# Side-chain swaps in a nanobody against an Asgard AsnC/Lrp protein

The target was the transcription regulator AsnC/Lrp ligand binding domain-containing protein from the Asgard group.

Target sequence: MIKGLMVIKAEAGRWKAVVEELRKLKKIKSISTLAGIYDLLVEIQVNEMEELNEIMLEKIDRIEGIINTNTFIVLKDYK

Starting nanobody (numbered sequentially, without an antibody scheme): QVQLQESGGGLVQAGGSLRLSCAASGNPSSILYLGWYRQAPGKEREFVAAILINHTTYYADSVKGRFTISRDNAKNTVYLQMNSLKPEDTAVYYCASHFTAYWGQGTQVTVSS

A model of the two together, with the target as the first chain:
């Protein structure tokens, strides 16, 4: 199990449309709106690294209204 | 900023081997993830292999058993050993760090029949 966290900066007025496109992707575990320098936080969970890269490079990259993203691979969770 | 430089590409006959290197410089105090990607003409860039700082490795199904990724943390260098090369492996090979935030310039691998 590979967990990715992605922060997204959306164009002004476009965050709702971006959320609608993100909701079409089955491997997204959660989408949160943020009060900060990024607009959205996305949690992605996949079984294979190849699948994570497919989602990033082919699917999310094609969504209109995204200014930029940063993705993080979770190495370990601490309780 | 991290700077990535690939090397080791070239022309090789099918069934042959190549070893690619990705050297990290600039401010590479910790490279937690380094991945190899490739792009054939007219196709999208695709995942090949990745290695984490704890030496956990991942491979695309198309290269499992033929390619081996390894790292030398003292040199901030990651290697991709490519064996049993096929014409379908022909592509520009890129390394990326901080997941896909930083990219090298790429090295050409051409596999002829």
């Amino acid at each position: 199990m590979i967990k990715g966290l992605m922060v997204i900066k959306a164009e002004a007025g476009r965050w709702k449309a971006v959320v609608e496109e993100l909701r079409k992707l089955k491997k997204i575990k959660s989408i949160s709106t943020l009060a900060g320098i990024y607009d959205l936080l996305v949690e992605i969970q996949v079984n294979e690294m190849e699948e994570l890269n497919e989602i990033m490079l082919e699917k999310i990259d094609r969504i209109e209204g995204i200014i930029n993203t940063n993705t993080f691979i979770v190495l370990k969770d601490y309780k | 900023q991290v700077q990535l430089q690939e090397s080791g590409g070239g022309l090789v006959q099918a069934g042959g081997s190549l070893r690619l290197s990705c050297a990290a410089s600039g401010n590479p105090s910790s490279i937690l993830y380094l991945g190899w990607y490739r792009q054939a003409p007219g196709k999208e860039r695709e995942f090949v292999a990745a290695i984490l700082i704890n030496h956990t490795t991942y491979y695309a199904d198309s290269v499992k058993g033929r390619f081996t990724i390894s790292r030398d943390n003292a040199k901030n260098t990651v290697y991709l050993q490519m064996n049993s090369l096929k014409p379908e492996d022909t592509a520009v090979y890129y390394c990326a760090s901080h997941f896909t935030a930083y990219w090298g310039q790429g090295t050409q691998v051409t596999v002829s029949s």

All structures and binding outcomes here were computed, and none was measured.

## Round 1

Binder phenylalanine 99, in the CDR3 loop, was changed to valine. The starting design, which served as the first reference, could not be placed reliably on the target, so Phe99 had no assignable partners. The variant was predicted to bind worse. It also lacked a dependable pose, leaving no contacts to explain the result, and Phe99 was kept.

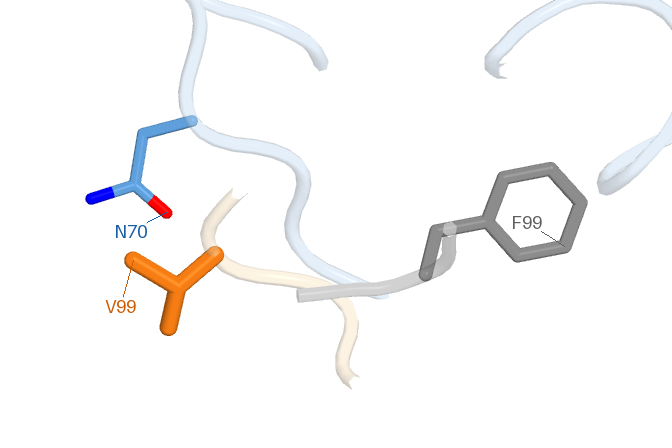
Phenylalanine 99 (gray) to valine (orange), with target Asn70 (blue) and the old binder laid onto the new pose. Throughout, dashed lines are the polar contacts of just the one model drawn; the text follows the consensus of the predictions, so the two can differ.

## Round 2

The neighboring CDR3 swap was histidine 98 to asparagine. What His98 touched was likewise unknown. The swap was predicted to be advantageous, and the variant became the reference. A defined pose emerged, in which binder Asn98 lay against target Asn70 and hydrogen-bonded to it and to the backbone of target Thr71. A compact amide that both donates and accepts hydrogen bonds probably suited this polar strand.

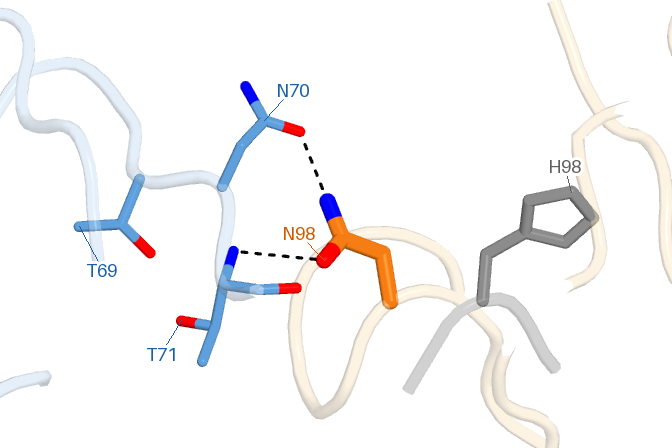
Histidine 98 to asparagine, with target Thr69, Asn70 and Thr71.

## Round 3

Also in CDR3, alanine 101 was changed to glutamine. Ala101 had only grazed target Thr69. This design came out ahead in the prediction and was carried forward with Asn98 and Gln101. The glutamine rested against target Asn68 and Thr69 and hydrogen-bonded to the side chain and backbone of Thr69, while binder Asn98 also gained a bond to that backbone. The longer polar side chain apparently reached groups that a methyl could not.

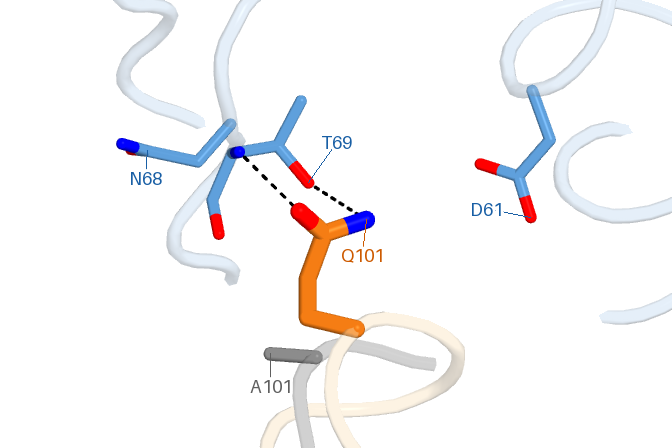
Alanine 101 to glutamine, with target Asp61, Asn68 and Thr69.

## Round 4

Binder asparagine 98 was changed to tyrosine. Asn98 had hydrogen-bonded to target Asn70 and to the backbone at Thr69 and Thr71. The swap was predicted to be severely damaging, and the reference stood. No reliable complex was obtained. A bulky ring probably could not fit where the small amide had approached the strand, consistent with the poorer showing of histidine.

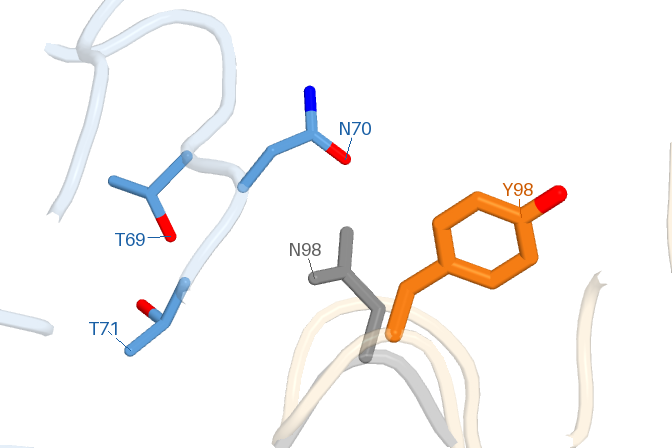
Asparagine 98 to tyrosine, laid onto the earlier design's pose, with target Thr69, Asn70 and Thr71.

## Round 5

In CDR3, threonine 100 was changed to valine. Thr100 had leaned on target Leu57 and hydrogen-bonded to target Asp61, both helical residues. The variant underperformed badly in silico and was dropped. Its position on the target became uncertain. Valine has nearly the shape of threonine but carries a methyl in place of the hydroxyl, which suggested that the bond to the target carboxylate mattered.

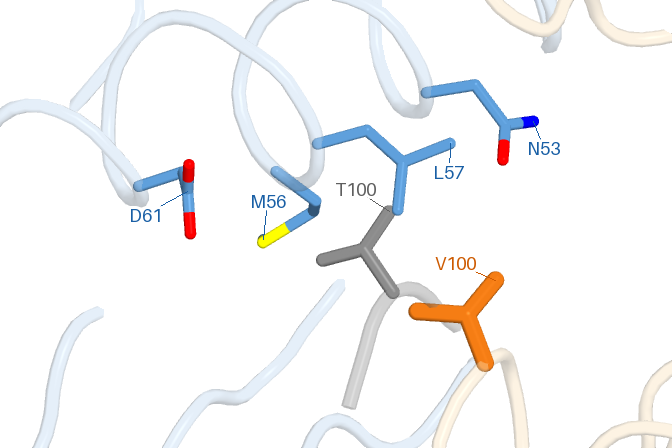
Threonine 100 to valine, with target Asn53, Met56, Leu57 and Asp61.

## Round 6

The next swap, threonine 100 to proline, again replaced the binder's partner for target Leu57 and Asp61. Predicted binding was far worse, so Thr100 stayed. The variant had no well-defined binding mode. Proline lacks both a hydroxyl and a backbone NH, and it restricts the chain, so it may have distorted the loop as well as removing the hydrogen bond.

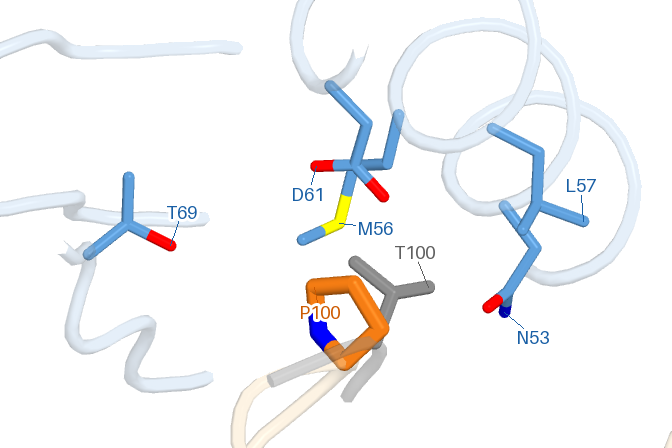
Threonine 100 to proline, laid onto the earlier design's pose, with target Asn53, Met56, Leu57, Asp61 and Thr69.

## Round 7

Binder glutamine 101 was changed to serine. Gln101 had lain against target Asn68 and Thr69, hydrogen-bonding to the latter. The variant fell far behind in the prediction and was not kept. Ser101 retained just the bond to the target Thr69 backbone. Binder Asn98 lost its own bond there, while binder Phe99 gained contact with target Asn53. Serine was probably too short, although the contacts did not explain why the gap was wider than that between alanine and glutamine.

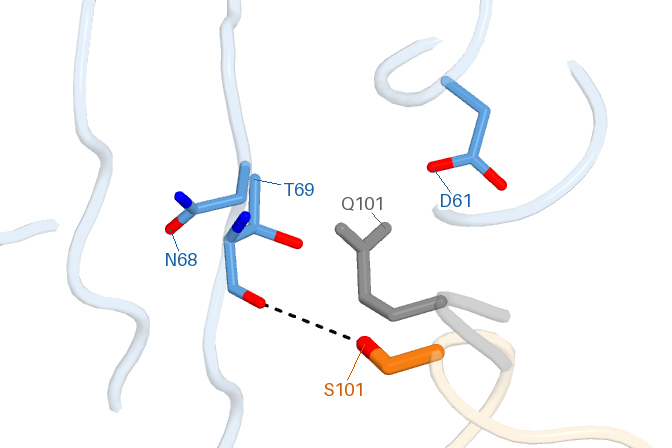
Glutamine 101 to serine, with target Asp61, Asn68 and Thr69.

## Round 8

Glutamine 101 to arginine replaced the binder's amide beside target Asn68 and Thr69 with a positively charged group. This was predicted to be very harmful, and Gln101 remained. No trustworthy pose was found, so there was no evidence of a salt bridge to nearby target Asp61. Arginine may have been too long to reproduce glutamine's hydrogen-bond geometry.

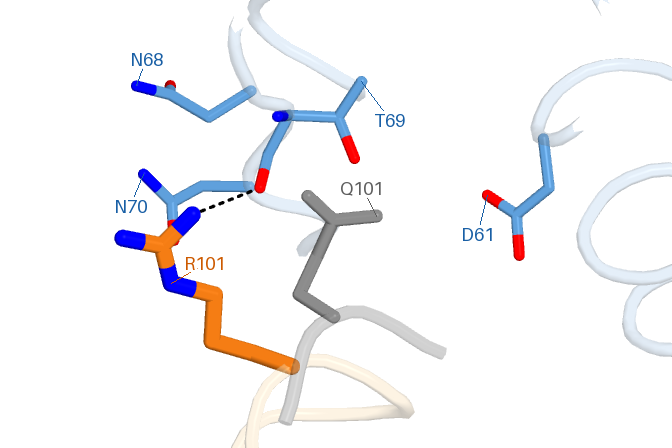
Glutamine 101 to arginine, with target Asp61, Asn68, Thr69 and Asn70.

## Round 9

In CDR1, tyrosine 33 was changed to phenylalanine. Tyr33 had pressed against target Met49 and hydrogen-bonded to target Asn53. The variant was predicted to bind much worse and was set aside. It could no longer be positioned with confidence. Because the swap removed only the hydroxyl, the bond to target Asn53 seemed an important anchor.

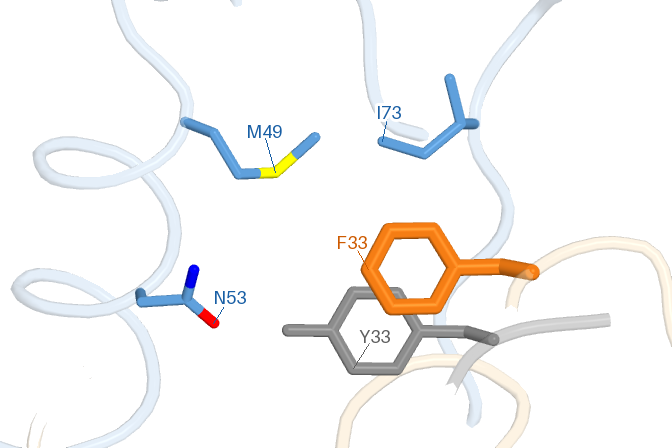
Tyrosine 33 to phenylalanine, with target Met49, Asn53 and Ile73.

## Round 10

The adjacent CDR1 swap was leucine 34 to isoleucine. Leu34 had made no consistent contact with the target. The variant outperformed the reference in silico and replaced it, adding Ile34 to Asn98 and Gln101. Ile34 had no regular target partner either, but binder framework residue Ala60 now touched target Glu50. The benefit was presumably indirect, perhaps through altered packing within the nanobody, though the contacts did not establish a mechanism.

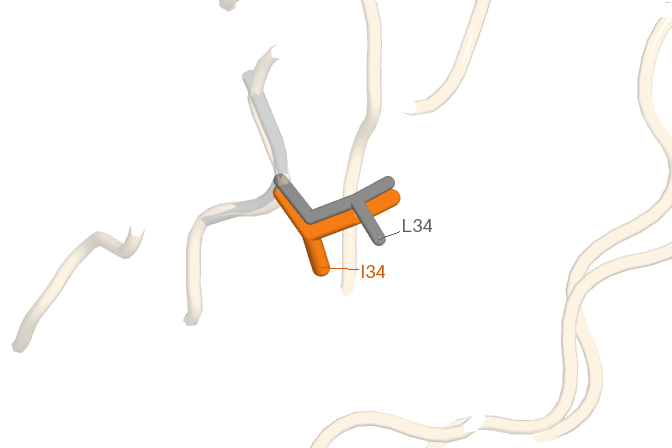
Leucine 34 to isoleucine, with no target residue close enough to be drawn.

## Round 11

Phenylalanine 99 to valine was repeated on the updated reference. Here binder Phe99 had nestled among target Met49, Leu52, Met56, Thr71 and Ile73. The swap was predicted to be highly damaging and was discarded. Val99 reached only target Thr71 and Ile73. Binder Tyr33 gained contact with target Ile73, but binder Ala60 left target Glu50, and binder Asn98 lost its packing against target Asn70 and its bond to the Thr69 backbone. Valine appeared too small to span this largely nonpolar patch between helix and strand.

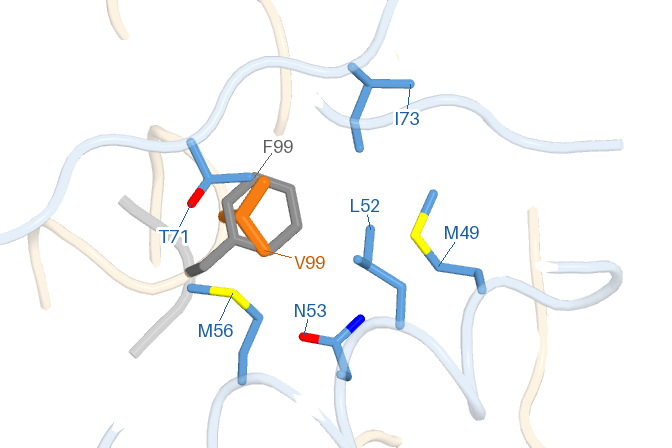
Phenylalanine 99 to valine, with target Met49, Leu52, Asn53, Met56, Thr71 and Ile73.

## Round 12

Binder threonine 100, which had contacted target Leu57 and bonded to target Asp61, was changed to serine. The prediction put the variant far behind, and the reference held. Although the hydroxyl was preserved, no convincing pose remained. Together with valine and proline, this suggested that the site needed both features of threonine, the hydroxyl for bonding and the methyl for packing or for orienting that hydroxyl.

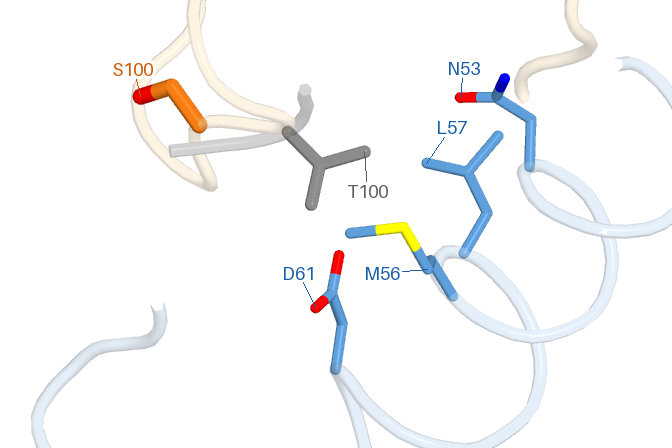
Threonine 100 to serine, laid onto the earlier design's pose, with target Asn53, Met56, Leu57 and Asp61.

## Round 13

Binder glutamine 101 was changed to methionine. In this reference, Gln101 had rested on target Thr69 and bonded to its side chain and backbone. Much worse binding was predicted, and the swap was rejected. The complex could not be modelled reliably. Methionine offers similar reach without an amide, so length alone was probably insufficient.

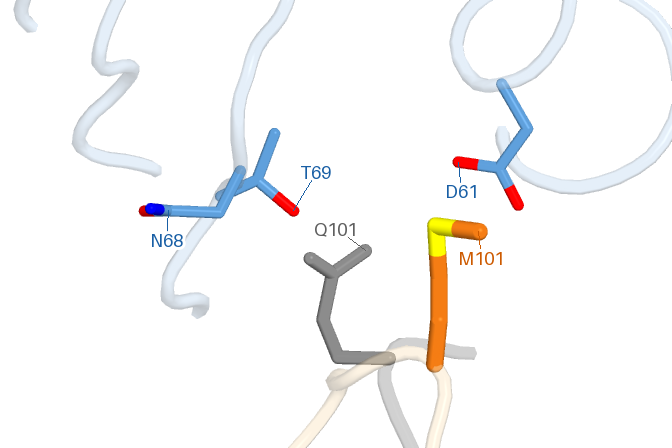
Glutamine 101 to methionine, laid onto the earlier design's pose, with target Asp61, Asn68 and Thr69.

## Round 14

Glutamine 101 to threonine altered the same binder residue, which had packed and hydrogen-bonded against target Thr69. The variant underperformed by a wide margin in silico, leaving Gln101 in place. Thr101 kept the bond to the target Thr69 backbone but lost the side-chain bond and the packing. Like serine, it was polar but seemingly lacked the reach.

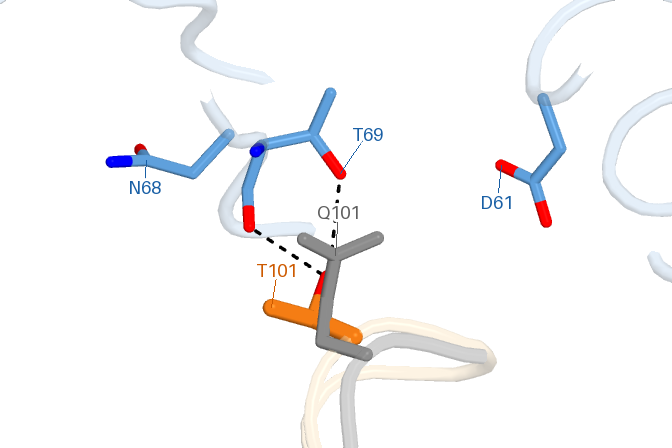
Glutamine 101 to threonine, with target Asp61, Asn68 and Thr69.

## Round 15

Binder phenylalanine 99 was changed to isoleucine. Its ring had bridged the target's helical Met49, Leu52 and Met56 and its strand residues Thr71 and Ile73. The swap was predicted to be strongly harmful and was not adopted. Ile99 touched only the strand residues, while binder Ala60 and Gln101 lost their packing against target Glu50 and Thr69, respectively. As with valine, hydrophobicity apparently could not substitute for the span of the ring.

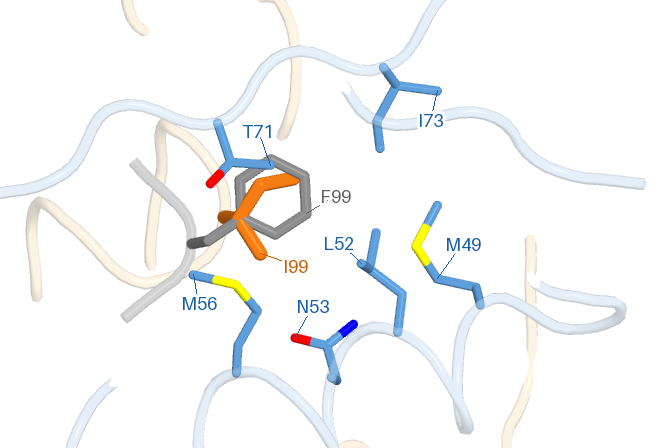
Phenylalanine 99 to isoleucine, with target Met49, Leu52, Asn53, Met56, Thr71 and Ile73.

## Round 16

Tyrosine 33 to phenylalanine was repeated, now beside binder Ile34. Tyr33 had still contacted target Met49 and bonded to target Asn53. The variant came out far behind in the prediction, and tyrosine was retained. Once more the pose was unresolved, which supported a role for the hydroxyl with either neighbor at position 34.

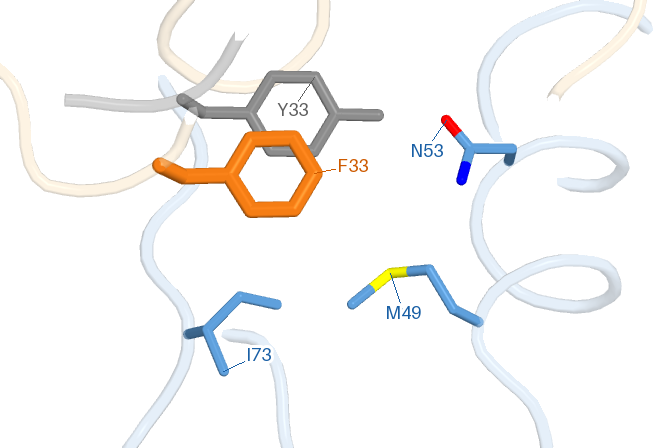
Tyrosine 33 to phenylalanine, with target Met49, Asn53 and Ile73.

## Round 17

Glutamine 101 to serine was also repeated in the Ile34 binder, where Gln101 had engaged the side chain and backbone of target Thr69. It was predicted to be damaging, though less so than in round 7, and was not kept. Ser101 again held only the backbone bond, and binder Asn98 again lost its bond to that backbone. Glutamine may therefore have helped to seat the surrounding loop.

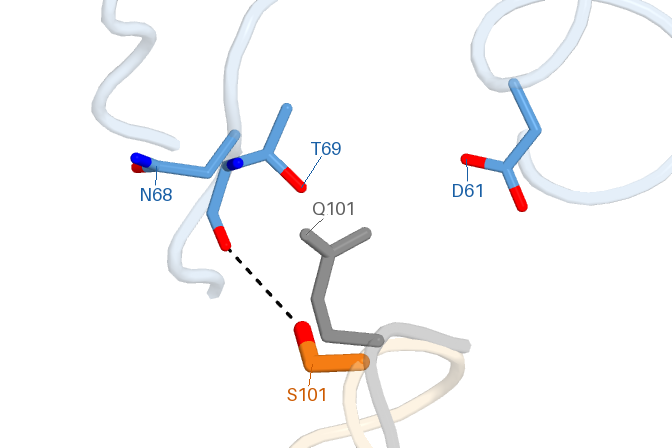
Glutamine 101 to serine, with target Asp61, Asn68 and Thr69.

## Round 18

Binder asparagine 98 was changed to glutamine. Asn98 had lain against target Asn70, bonding to it and to the Thr69 backbone. The variant was predicted to bind far worse, and the reference was unchanged. Gln98 merely brushed target Thr71. Binder Tyr33 and Thr100 lost their bonds to target Asn53 and Asp61, respectively. Binder Phe99 traded contact with target Met49 for Asn53, and binder Leu52 met target Leu75. An extra methylene seemed enough to misplace the amide and shift the wider interface.

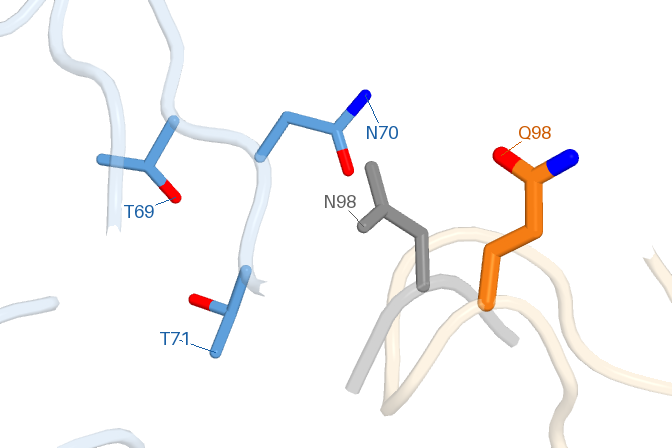
Asparagine 98 to glutamine, with target Thr69, Asn70 and Thr71.

## Round 19

Binder phenylalanine 99 was changed to tryptophan. Phe99 had occupied the patch formed by target Met49, Leu52, Met56, Thr71 and Ile73. In silico the variant underperformed heavily, so it was dropped. No credible pose was recovered. The indole was probably too large for a site that valine and isoleucine had underfilled.

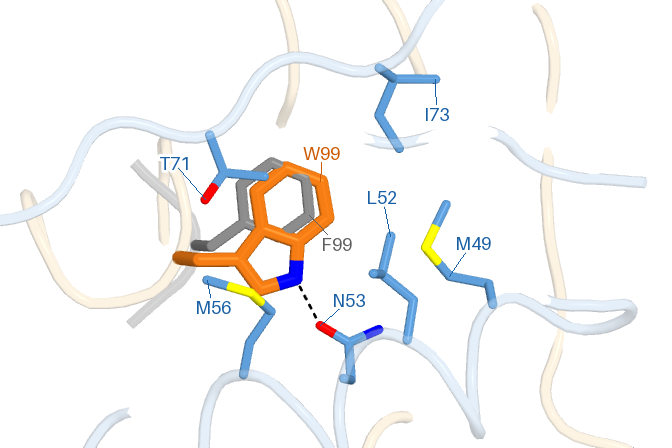
Phenylalanine 99 to tryptophan, with target Met49, Leu52, Asn53, Met56, Thr71 and Ile73.

## Final design

The best design combined histidine 98 to asparagine, alanine 101 to glutamine and leucine 34 to isoleucine. It was predicted to bind far better than the starting nanobody, with moderate confidence in the modelled interface.

Final sequence: QVQLQESGGGLVQAGGSLRLSCAASGNPSSILYIGWYRQAPGKEREFVAAILINHTTYYADSVKGRFTISRDNAKNTVYLQMNSLKPEDTAVYYCASNFTQYWGQGTQVTVSS

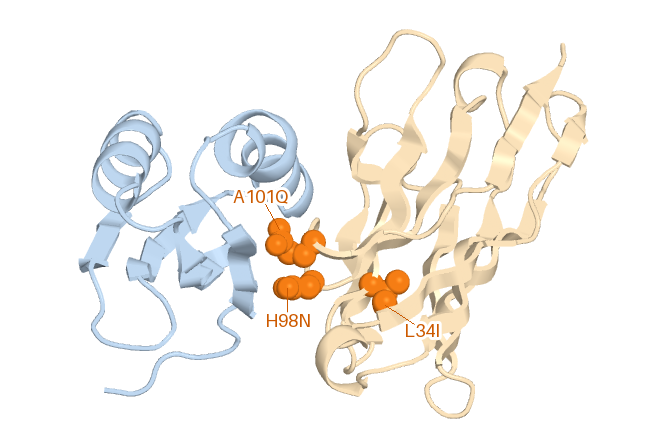
The whole final complex, with the target pale blue, the binder pale orange and the side chains that differ from the start as orange spheres.

## What the predictions favored

The modelled interface extended beyond the swapped positions. Binder Tyr37, Phe47, Tyr58, Ala60 and Trp103 together covered target Ile2, Met49, Glu50, Asn53 and Leu57, and binder Glu44 formed a salt bridge with target Arg62. Binder Asp61 made a backbone hydrogen bond to target Glu50, despite bringing like charges close. None of these positions was varied, so their preferences remained untested.

Among the tested positions, the predictions favored a closely fitted CDR3. Against the target strand, the binder did best with a short amide at 98 (Asn) and a longer one at 101 (Gln). A phenyl ring at 99 suited the nonpolar patch between helix and strand, and threonine at 100 served both target Leu57 and Asp61. In CDR1, the predictions favored Tyr33, whose hydroxyl could bond to target Asn53, and Ile34, probably for indirect support.

They argued against larger residues at binder position 98, smaller aliphatic residues or tryptophan at 99, loss of either the hydroxyl or the methyl at 100, short, nonpolar or positively charged residues at 101, and removal of the hydroxyl at 33. At these contact positions, even conservative swaps carried large predicted penalties.